Student: The target is the required for excision 1-B domain-containing protein from Catostomidae: MAPTDLKSLVRRFCVLQAERVEAYKLFEEGHEAYLRTGPHYDFEHYKQLVHEITKAFCGISKEVLEIKEQLHQDFDRPDLSEHIEKLQINEKKKLELTAKLQLAKQNALDHPEDEEFQEKVREIKQDFIKNKAVLAEILQDFKYDSEEPE

The starting binder is an antibody Fv: VH: QVQLVQSGAEVKKPGSSVKVSCKASGGANLFYGYGWVRQAPGQGLEWVGSVGMYNGKTNYARKFQGRVTITADKSSNIAYMELTSLRFEDTAVYYCARHIDLSPFNPDSYYDYQMTVWGQGTTVTVSS VL: QSALTQPPSASGSPGQSVTISCTGTYNDFGNYDYFSWYQQHAGKVPKLMIFEVSKRPSGVPDRFSGSKSGNTASLTVSGLQAEDEADYYCSSVDLDEKELVFGGGTKLTVL

Predicted complex (target, then binder):
Amino acid sequence: MAPTDLKSLVRRFCVLQAERVEAYKLFEEGHEAYLRTGPHYDFEHYKQLVHEITKAFCGISKEVLEIKEQLHQDFDRPDLSEHIEKLQINEKKKLELTAKLQLAKQNALDHPEDEEFQEKVREIKQDFIKNKAVLAEILQDFKYDSEEPE
Amino acid sequence: QVQLVQSGAEVKKPGSSVKVSCKASGGANLFYGYGWVRQAPGQGLEWVGSVGMYNGKTNYARKFQGRVTITADKSSNIAYMELTSLRFEDTAVYYCARHIDLSPFNPDSYYDYQMTVWGQGTTVTVSS
Amino acid sequence: QSALTQPPSASGSPGQSVTISCTGTYNDFGNYDYFSWYQQHAGKVPKLMIFEVSKRPSGVPDRFSGSKSGNTASLTVSGLQAEDEADYYCSSVDLDEKELVFGGGTKLTVL
Repeated sequence: MAPTDLKSLVRRFCVLQAERVEAYKLFEEGHEAYLRTGPHYDFEHYKQLVHEITKAFCGISKEVLEIKEQLHQDFDRPDLSEHIEKLQINEKKKLELTAKLQLAKQNALDHPEDEEFQEKVREIKQDFIKNKAVLAEILQDFKYDSEEPE
Repeated sequence: QVQLVQSGAEVKKPGSSVKVSCKASGGANLFYGYGWVRQAPGQGLEWVGSVGMYNGKTNYARKFQGRVTITADKSSNIAYMELTSLRFEDTAVYYCARHIDLSPFNPDSYYDYQMTVWGQGTTVTVSS
Repeated sequence: QSALTQPPSASGSPGQSVTISCTGTYNDFGNYDYFSWYQQHAGKVPKLMIFEVSKRPSGVPDRFSGSKSGNTASLTVSGLQAEDEADYYCSSVDLDEKELVFGGGTKLTVL
């Protein structure tokens, strides 16, 4: 990637966010398929899914950080760079919450009579909702600031 | 109903080695890890190290680097901690505890240390 | 000499509130939600009381609460009861050294 202007850089950032959304969708679908293999879970297939998804997220994150640096250094847009910094902090939290939610869902399936496991799933879903709201606000601010005439 | 059952007490001489086992009776998961925490008589808790179930990756406290090996056997659901070149100050209760292992998503190898399930502890006494 | 500093003791009477502090020597402790608190009665294994700064595991009474300000985490035990007499350890993660760190512990006495 070697964008020559600010608009091209912002466009690439948006494409990367769309790729991130698709990766989460595939991860969720694969995890649901894994849960259907219980109680004799297909651990090896799930491990392969986690490997491929992690590789995708690492690739996306690397490019996003390169864009963050270029916005600051090459285009003198520390405002946009700051939005991406906040985004990356909260995307790391989202990935951690995703793993914790997947763990909690399996525990709840393994102990269907124990309400405490189901309550854990609900608790993590609430954290996930809060995290998604923070991410949406950051992306909205980025899009607004990136389209503002100078 | 997850339980962590550790091997029995050990009496060792200085300079020798000890290997403590920790068997989990509950379900395995890719995102679990097993940590080892020790407590010398009258002292506080001290983390020794951890191993993750995803790829067997370990983190050791710097104090123990070079003397400790932590492993996990996925097929038997047993974690092990081996401590070598034992000293008198290694006399402690050694706990295993299960935590979350996020190493698949964080290549810097730190863990979310929610240690919710603890073994009963293994007393290791280093005496001449 | 832990990177997390706790007072060595705290005390209160039944029904009162007691707050135990845990202060990190590295500034990065405050940037993440990795603070936890463990309770240990004499001769017993540690028990997780608070994780992610302020969350309680199932089965932990709501009179136990946690908070954080900068590099300082706090455990508050309200409505103090005799069974709360125990040692309390905070923990967090040193991201630079990739280590779990425990505080030195606080002995809570119920008067």

How does it sit?

Tutor: All structures and effects on binding here are computed, not measured. H: and L: mark the binder's heavy and light chains, each numbered sequentially; target residues have no prefix.

CDR-H1 lies across the target's helices. H:L30 rests against F43, Y46, K47 and V50, while H:N29, H:F31 and H:Y32 gather around L103. H:Y54 in CDR-H2 meets K47 and V50, and CDR-H3 covers a patch including F27, L95 and K100.

Student: H:D112 forms a salt bridge with K100, and L:Y32 has no lasting contact. How does H:D112S/L:Y32D stack up against the start?

Tutor: Roughly level in the predictions, so the start remains the running best. Neither new residue engages the target. The bridge seems dispensable, though the paired substitution could mask its loss.

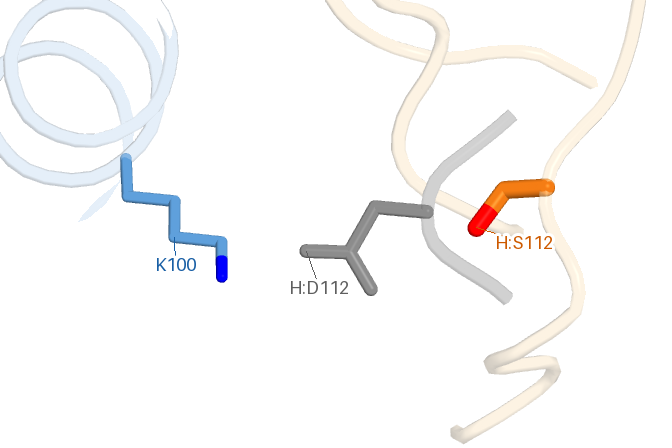
H:D112S beside K100, with the old side chain gray, the new one orange and the target blue. Dashes in these pictures mark polar contacts in a single prediction; the description keeps to bonds found in a majority of the models.

Student: H:M53 has no stable target contact. Is H:M53L harmful or helpful?

Tutor: Helpful, by prediction, and it becomes the running best. Leucine makes no lasting contact either, so the contacts don't explain the gain.

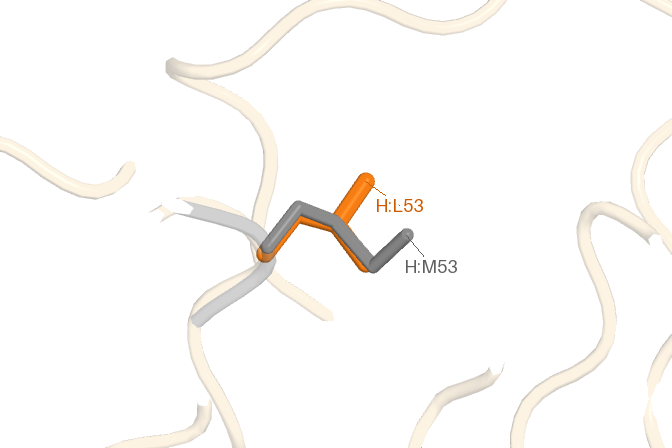
H:M53L, with no target residue near enough to draw.

Student: H:N29 touches L103 and hydrogen-bonds to Q106. Is H:N29H likely to hurt the interaction?

Tutor: No, it is predicted to help greatly, and it is carried forward. Histidine keeps both contacts and also lies against Y46 and Q106. Its ring probably fills the space better while still offering a hydrogen bond.

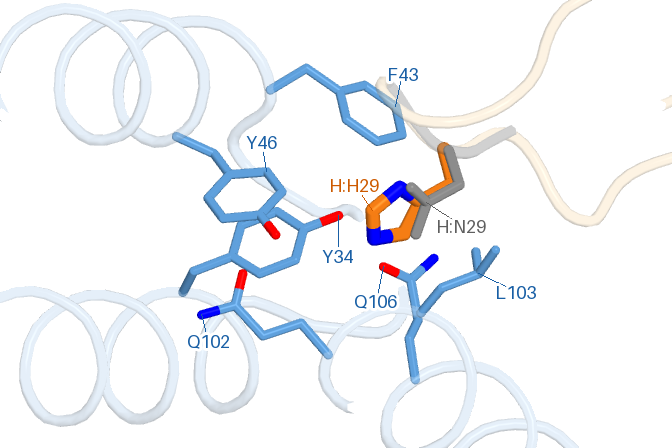
H:N29H among Y34, F43, Y46, Q102, L103 and Q106.

Student: H:Y32 leans on L103 and hydrogen-bonds to N107. Explain briefly how H:Y32N changes binding.

Tutor: It erodes predicted binding, so tyrosine stays. Asparagine only grazes L103 and loses the N107 bond, probably because it is too short to do both jobs.

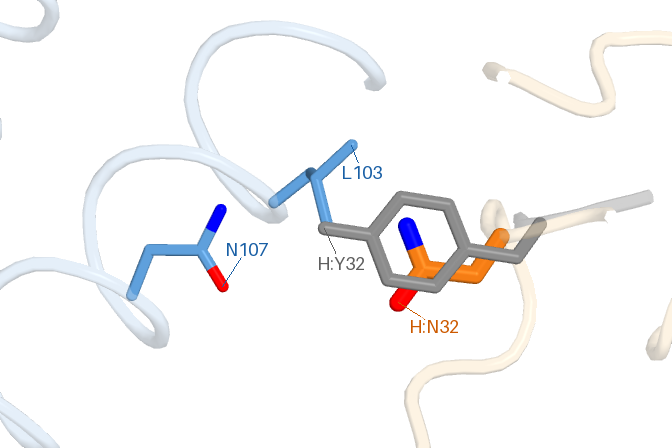
H:Y32N with L103 and N107.

Student: H:L30 now touches Y46 and K47, while H:G56 has no steady partner. How does H:L30P/H:G56D compare with the running best?

Tutor: It comes out ahead in the model, and both substitutions are kept. Proline touches F43 as well as Y46 and K47; the aspartate finds no partner. The binder shifts, bringing H:Q3 against F117 and adding hydrogen bonds from H:S25 to H111 and from the H:G27 backbone to Q106. Proline may brace the loop in a useful shape, but neither substitution can be credited alone.

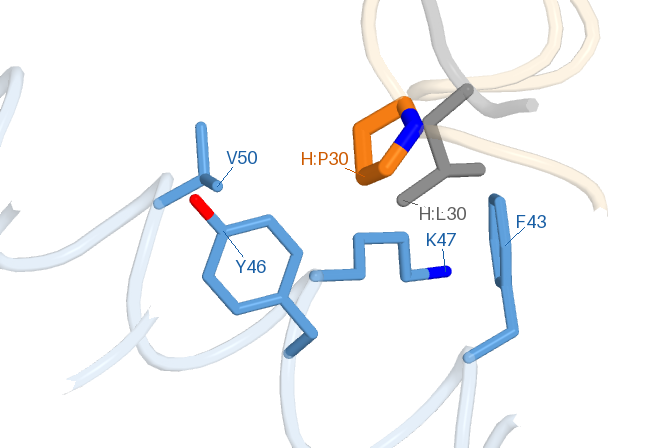
H:L30P with F43, Y46, K47 and V50.

Student: H:A28 sits against F43, and its backbone hydrogen-bonds to Y34 and Q106. Does H:A28H help or harm?

Tutor: It harms predicted binding badly. Histidine retains F43 and Q106, but the Y34 bond goes, along with the framework contacts to F117 and H111. The ring may be too bulky for the loop to seat closely.

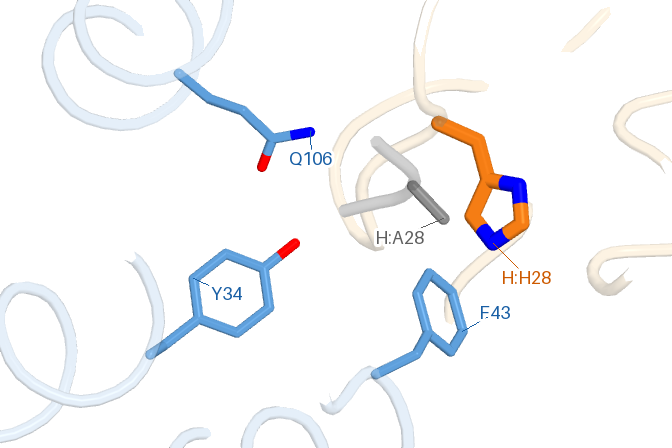
H:A28H with Y34, F43 and Q106.

Student: H:Y54 lies along K47, V50 and H51, hydrogen-bonding to the last. Would H:Y54D hurt?

Tutor: Yes, it is expected to weaken binding. Aspartate keeps a bond to H51 but gives up the packing. The ring's broad surface seems more useful than a negative charge near K47.

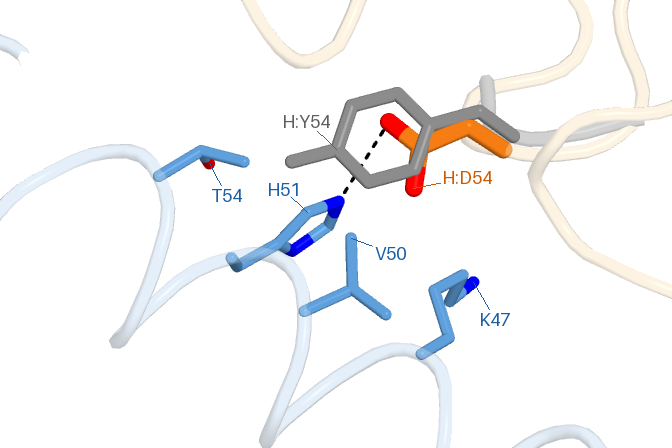
H:Y54D with K47, V50, H51 and T54.

Student: H:A28 contacts Y34, F43 and Q106, and H:P30 contacts F43, Y46 and K47. What does H:A28S/H:P30L do to binding?

Tutor: It sharply reduces modelled binding. Both positions lose F43, the Y34 bond disappears, and the binder shifts. H:D56 is still present, so it cannot hold the arrangement against this pair. Losing proline may loosen the loop, though serine could share the blame.

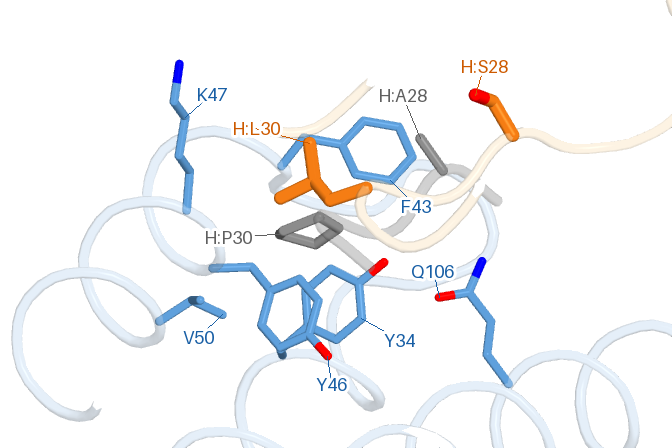
H:A28S/H:P30L with Y34, F43, Y46, K47, V50 and Q106.

Student: H:H29 nestles among Y46, Q102, L103 and Q106, its hydrogen bond now going to Q102. Where does the H:H29Q variant stand against the running best?

Tutor: Far behind in predicted binding. Glutamine makes no lasting contact, and the binder sits differently altogether. A flexible polar chain apparently cannot replace the compact ring.

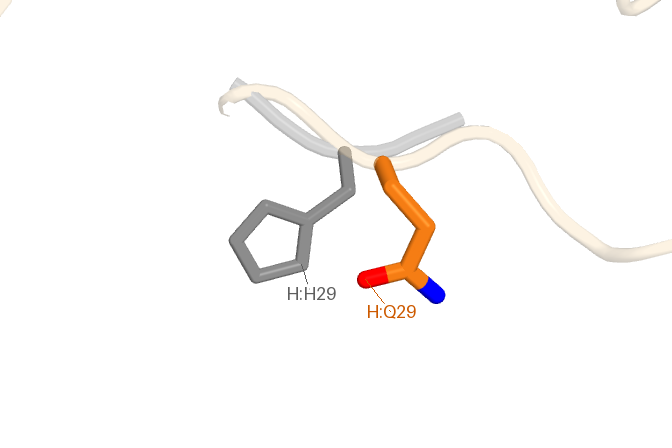
H:H29Q, with the old binder laid onto the new pose and no target residue near enough to draw.

Student: The H:G27 backbone hydrogen-bonds to Q106 and D110. Is H:G27R helpful or harmful?

Tutor: Very harmful, the predictions say. Arginine reaches P39 and Y41 and bonds to the P39 backbone, but both original bonds vanish, as does the one from H:A28 to Y34. Glycine probably permits a close approach or backbone shape that a long side chain prevents.

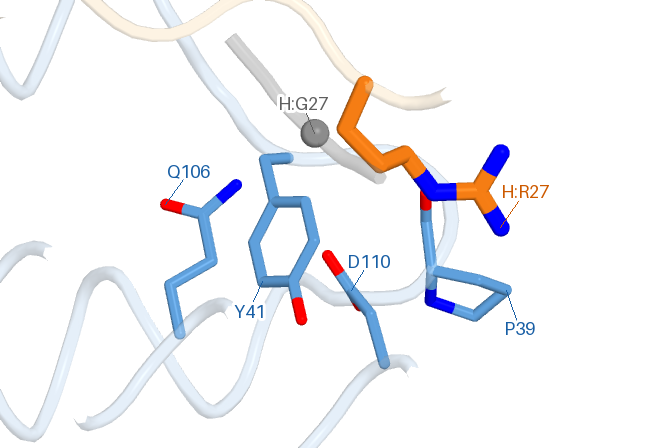
H:G27R with P39, Y41, Q106 and D110.

Student: H:P30 rests on F43, Y46 and K47. Is H:P30Y likely to damage the interaction?

Tutor: Yes, the predicted loss is large. Tyrosine keeps only F43, and the shifted binder lets go of F117 and H111. As with leucine, a larger side chain seems a poor replacement for proline's compact, constrained shape.

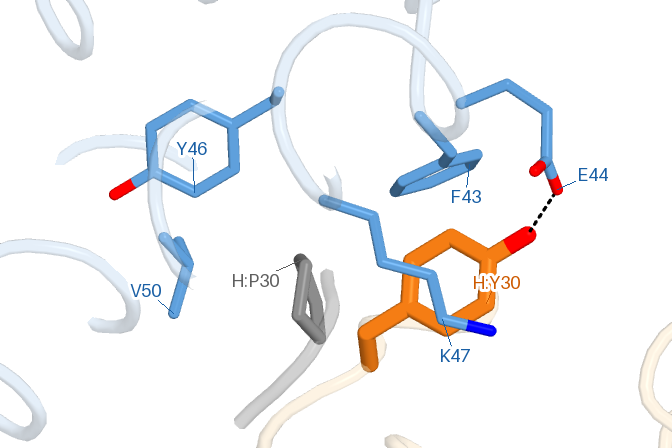
H:P30Y with F43, E44, Y46, K47 and V50.

Student: How does H:G27L, replacing the glycine bonded to Q106 and D110, change binding?

Tutor: Computed binding drops steeply. Leucine touches Y41 but forfeits the same backbone bonds as arginine. With charged and hydrophobic replacements both failing, the likely problem is losing glycine itself.

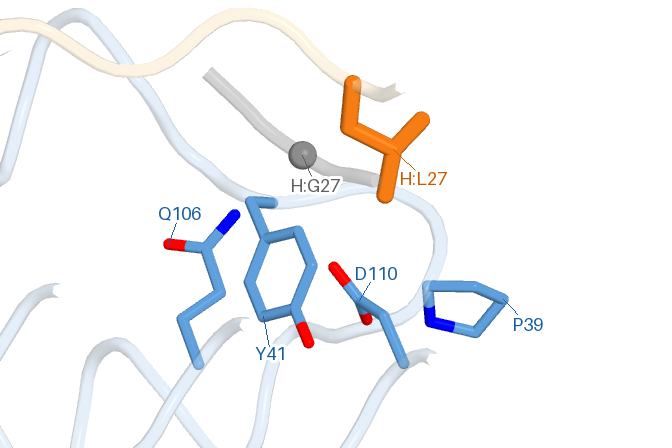
H:G27L with P39, Y41, Q106 and D110.

Student: H:H29F swaps the ring held among Y46, Q102, L103 and Q106. How does it stack up against the running best?

Tutor: It is predicted to trail by a wide margin. Phenylalanine merely brushes Q106, and the binder moves. It is larger than histidine and lacks the ring nitrogens, which suggests that this site needs both fit and hydrogen bonding.

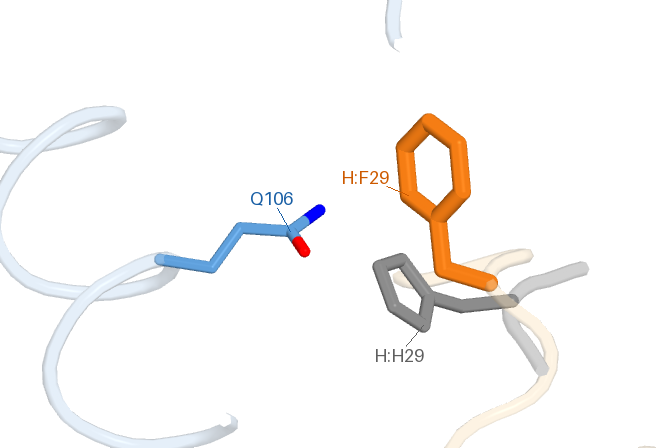
H:H29F near Q106, with the old binder laid onto the new pose.

Student: In the running best, H:L53 touches F43 and H:L102 touches E96. Is H:L53G/H:L102F harmful or helpful?

Tutor: Strongly harmful in the model. Phenylalanine spreads over E96, A99 and K100, but glycine loses F43, and the binder shifts, breaking the bond from H:G27 to Q106. Lost support in CDR-H2, added bulk in CDR-H3, or both could be responsible.

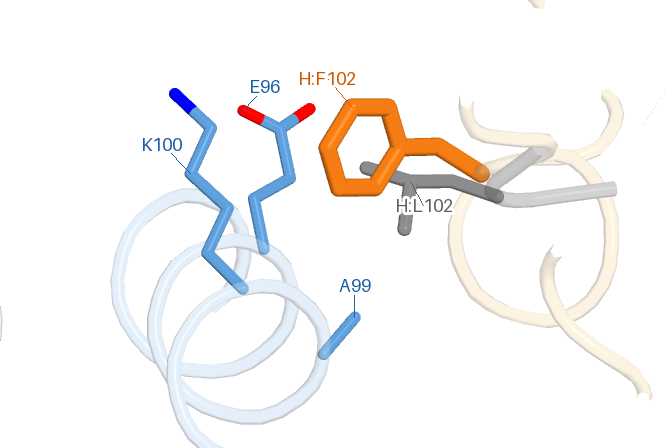
H:L102F with E96, A99 and K100.

Student: H:H29 meets Y46, Q102, L103 and Q106, while H:Y54 covers K47, V50 and H51. What does H:H29S/H:Y54A do?

Tutor: It greatly weakens predicted binding. Serine only skims F43, L103 and Q106, and alanine scarcely reaches K47. Removing both rings probably leaves gaps, though their separate costs are unknown.

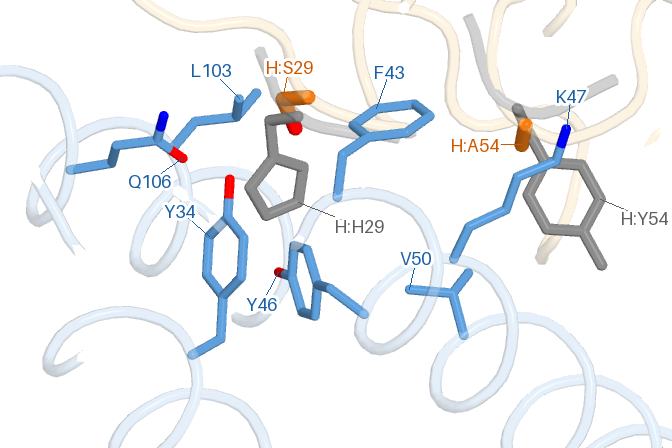
H:H29S/H:Y54A with Y34, F43, Y46, K47, V50, L103 and Q106.

Student: Which design is best overall?

Tutor: The one carrying H:N29H/H:L30P/H:M53L/H:G56D. It is predicted to bind far better than the start, with a confidently modelled interface. Its sequence is: VH: QVQLVQSGAEVKKPGSSVKVSCKASGGAHPFYGYGWVRQAPGQGLEWVGSVGLYNDKTNYARKFQGRVTITADKSSNIAYMELTSLRFEDTAVYYCARHIDLSPFNPDSYYDYQMTVWGQGTTVTVSS VL: QSALTQPPSASGSPGQSVTISCTGTYNDFGNYDYFSWYQQHAGKVPKLMIFEVSKRPSGVPDRFSGSKSGNTASLTVSGLQAEDEADYYCSSVDLDEKELVFGGGTKLTVL

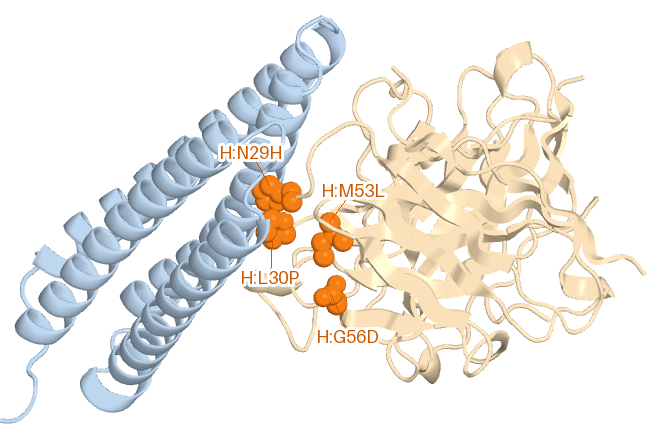
The final complex, with the target pale blue, the binder pale orange and side chains that differ from the start as orange spheres.

Student: So what does this target want from a binder?

Tutor: The predictions favor a closely seated CDR-H1. That means glycine at H:27 and a small alanine at H:28, whose backbones together bond to Y34, Q106 and D110; histidine's polar ring at H:29, between Y46 and the Q102 helix; and proline at H:30 against F43. They also favor tyrosines at H:32, for L103 and N107, and at H:54, for K47, V50 and H51, with leucine at H:53. H:F31, H:I100, H:L102 and H:F105 add hydrophobic packing, though no variant tests them individually.

By these predictions, avoid adding bulk at H:27, H:28 or H:30, replacing the histidine, or shortening either tyrosine. A salt bridge to K100 appears optional, and new contacts elsewhere do not seem to repay unseating CDR-H1.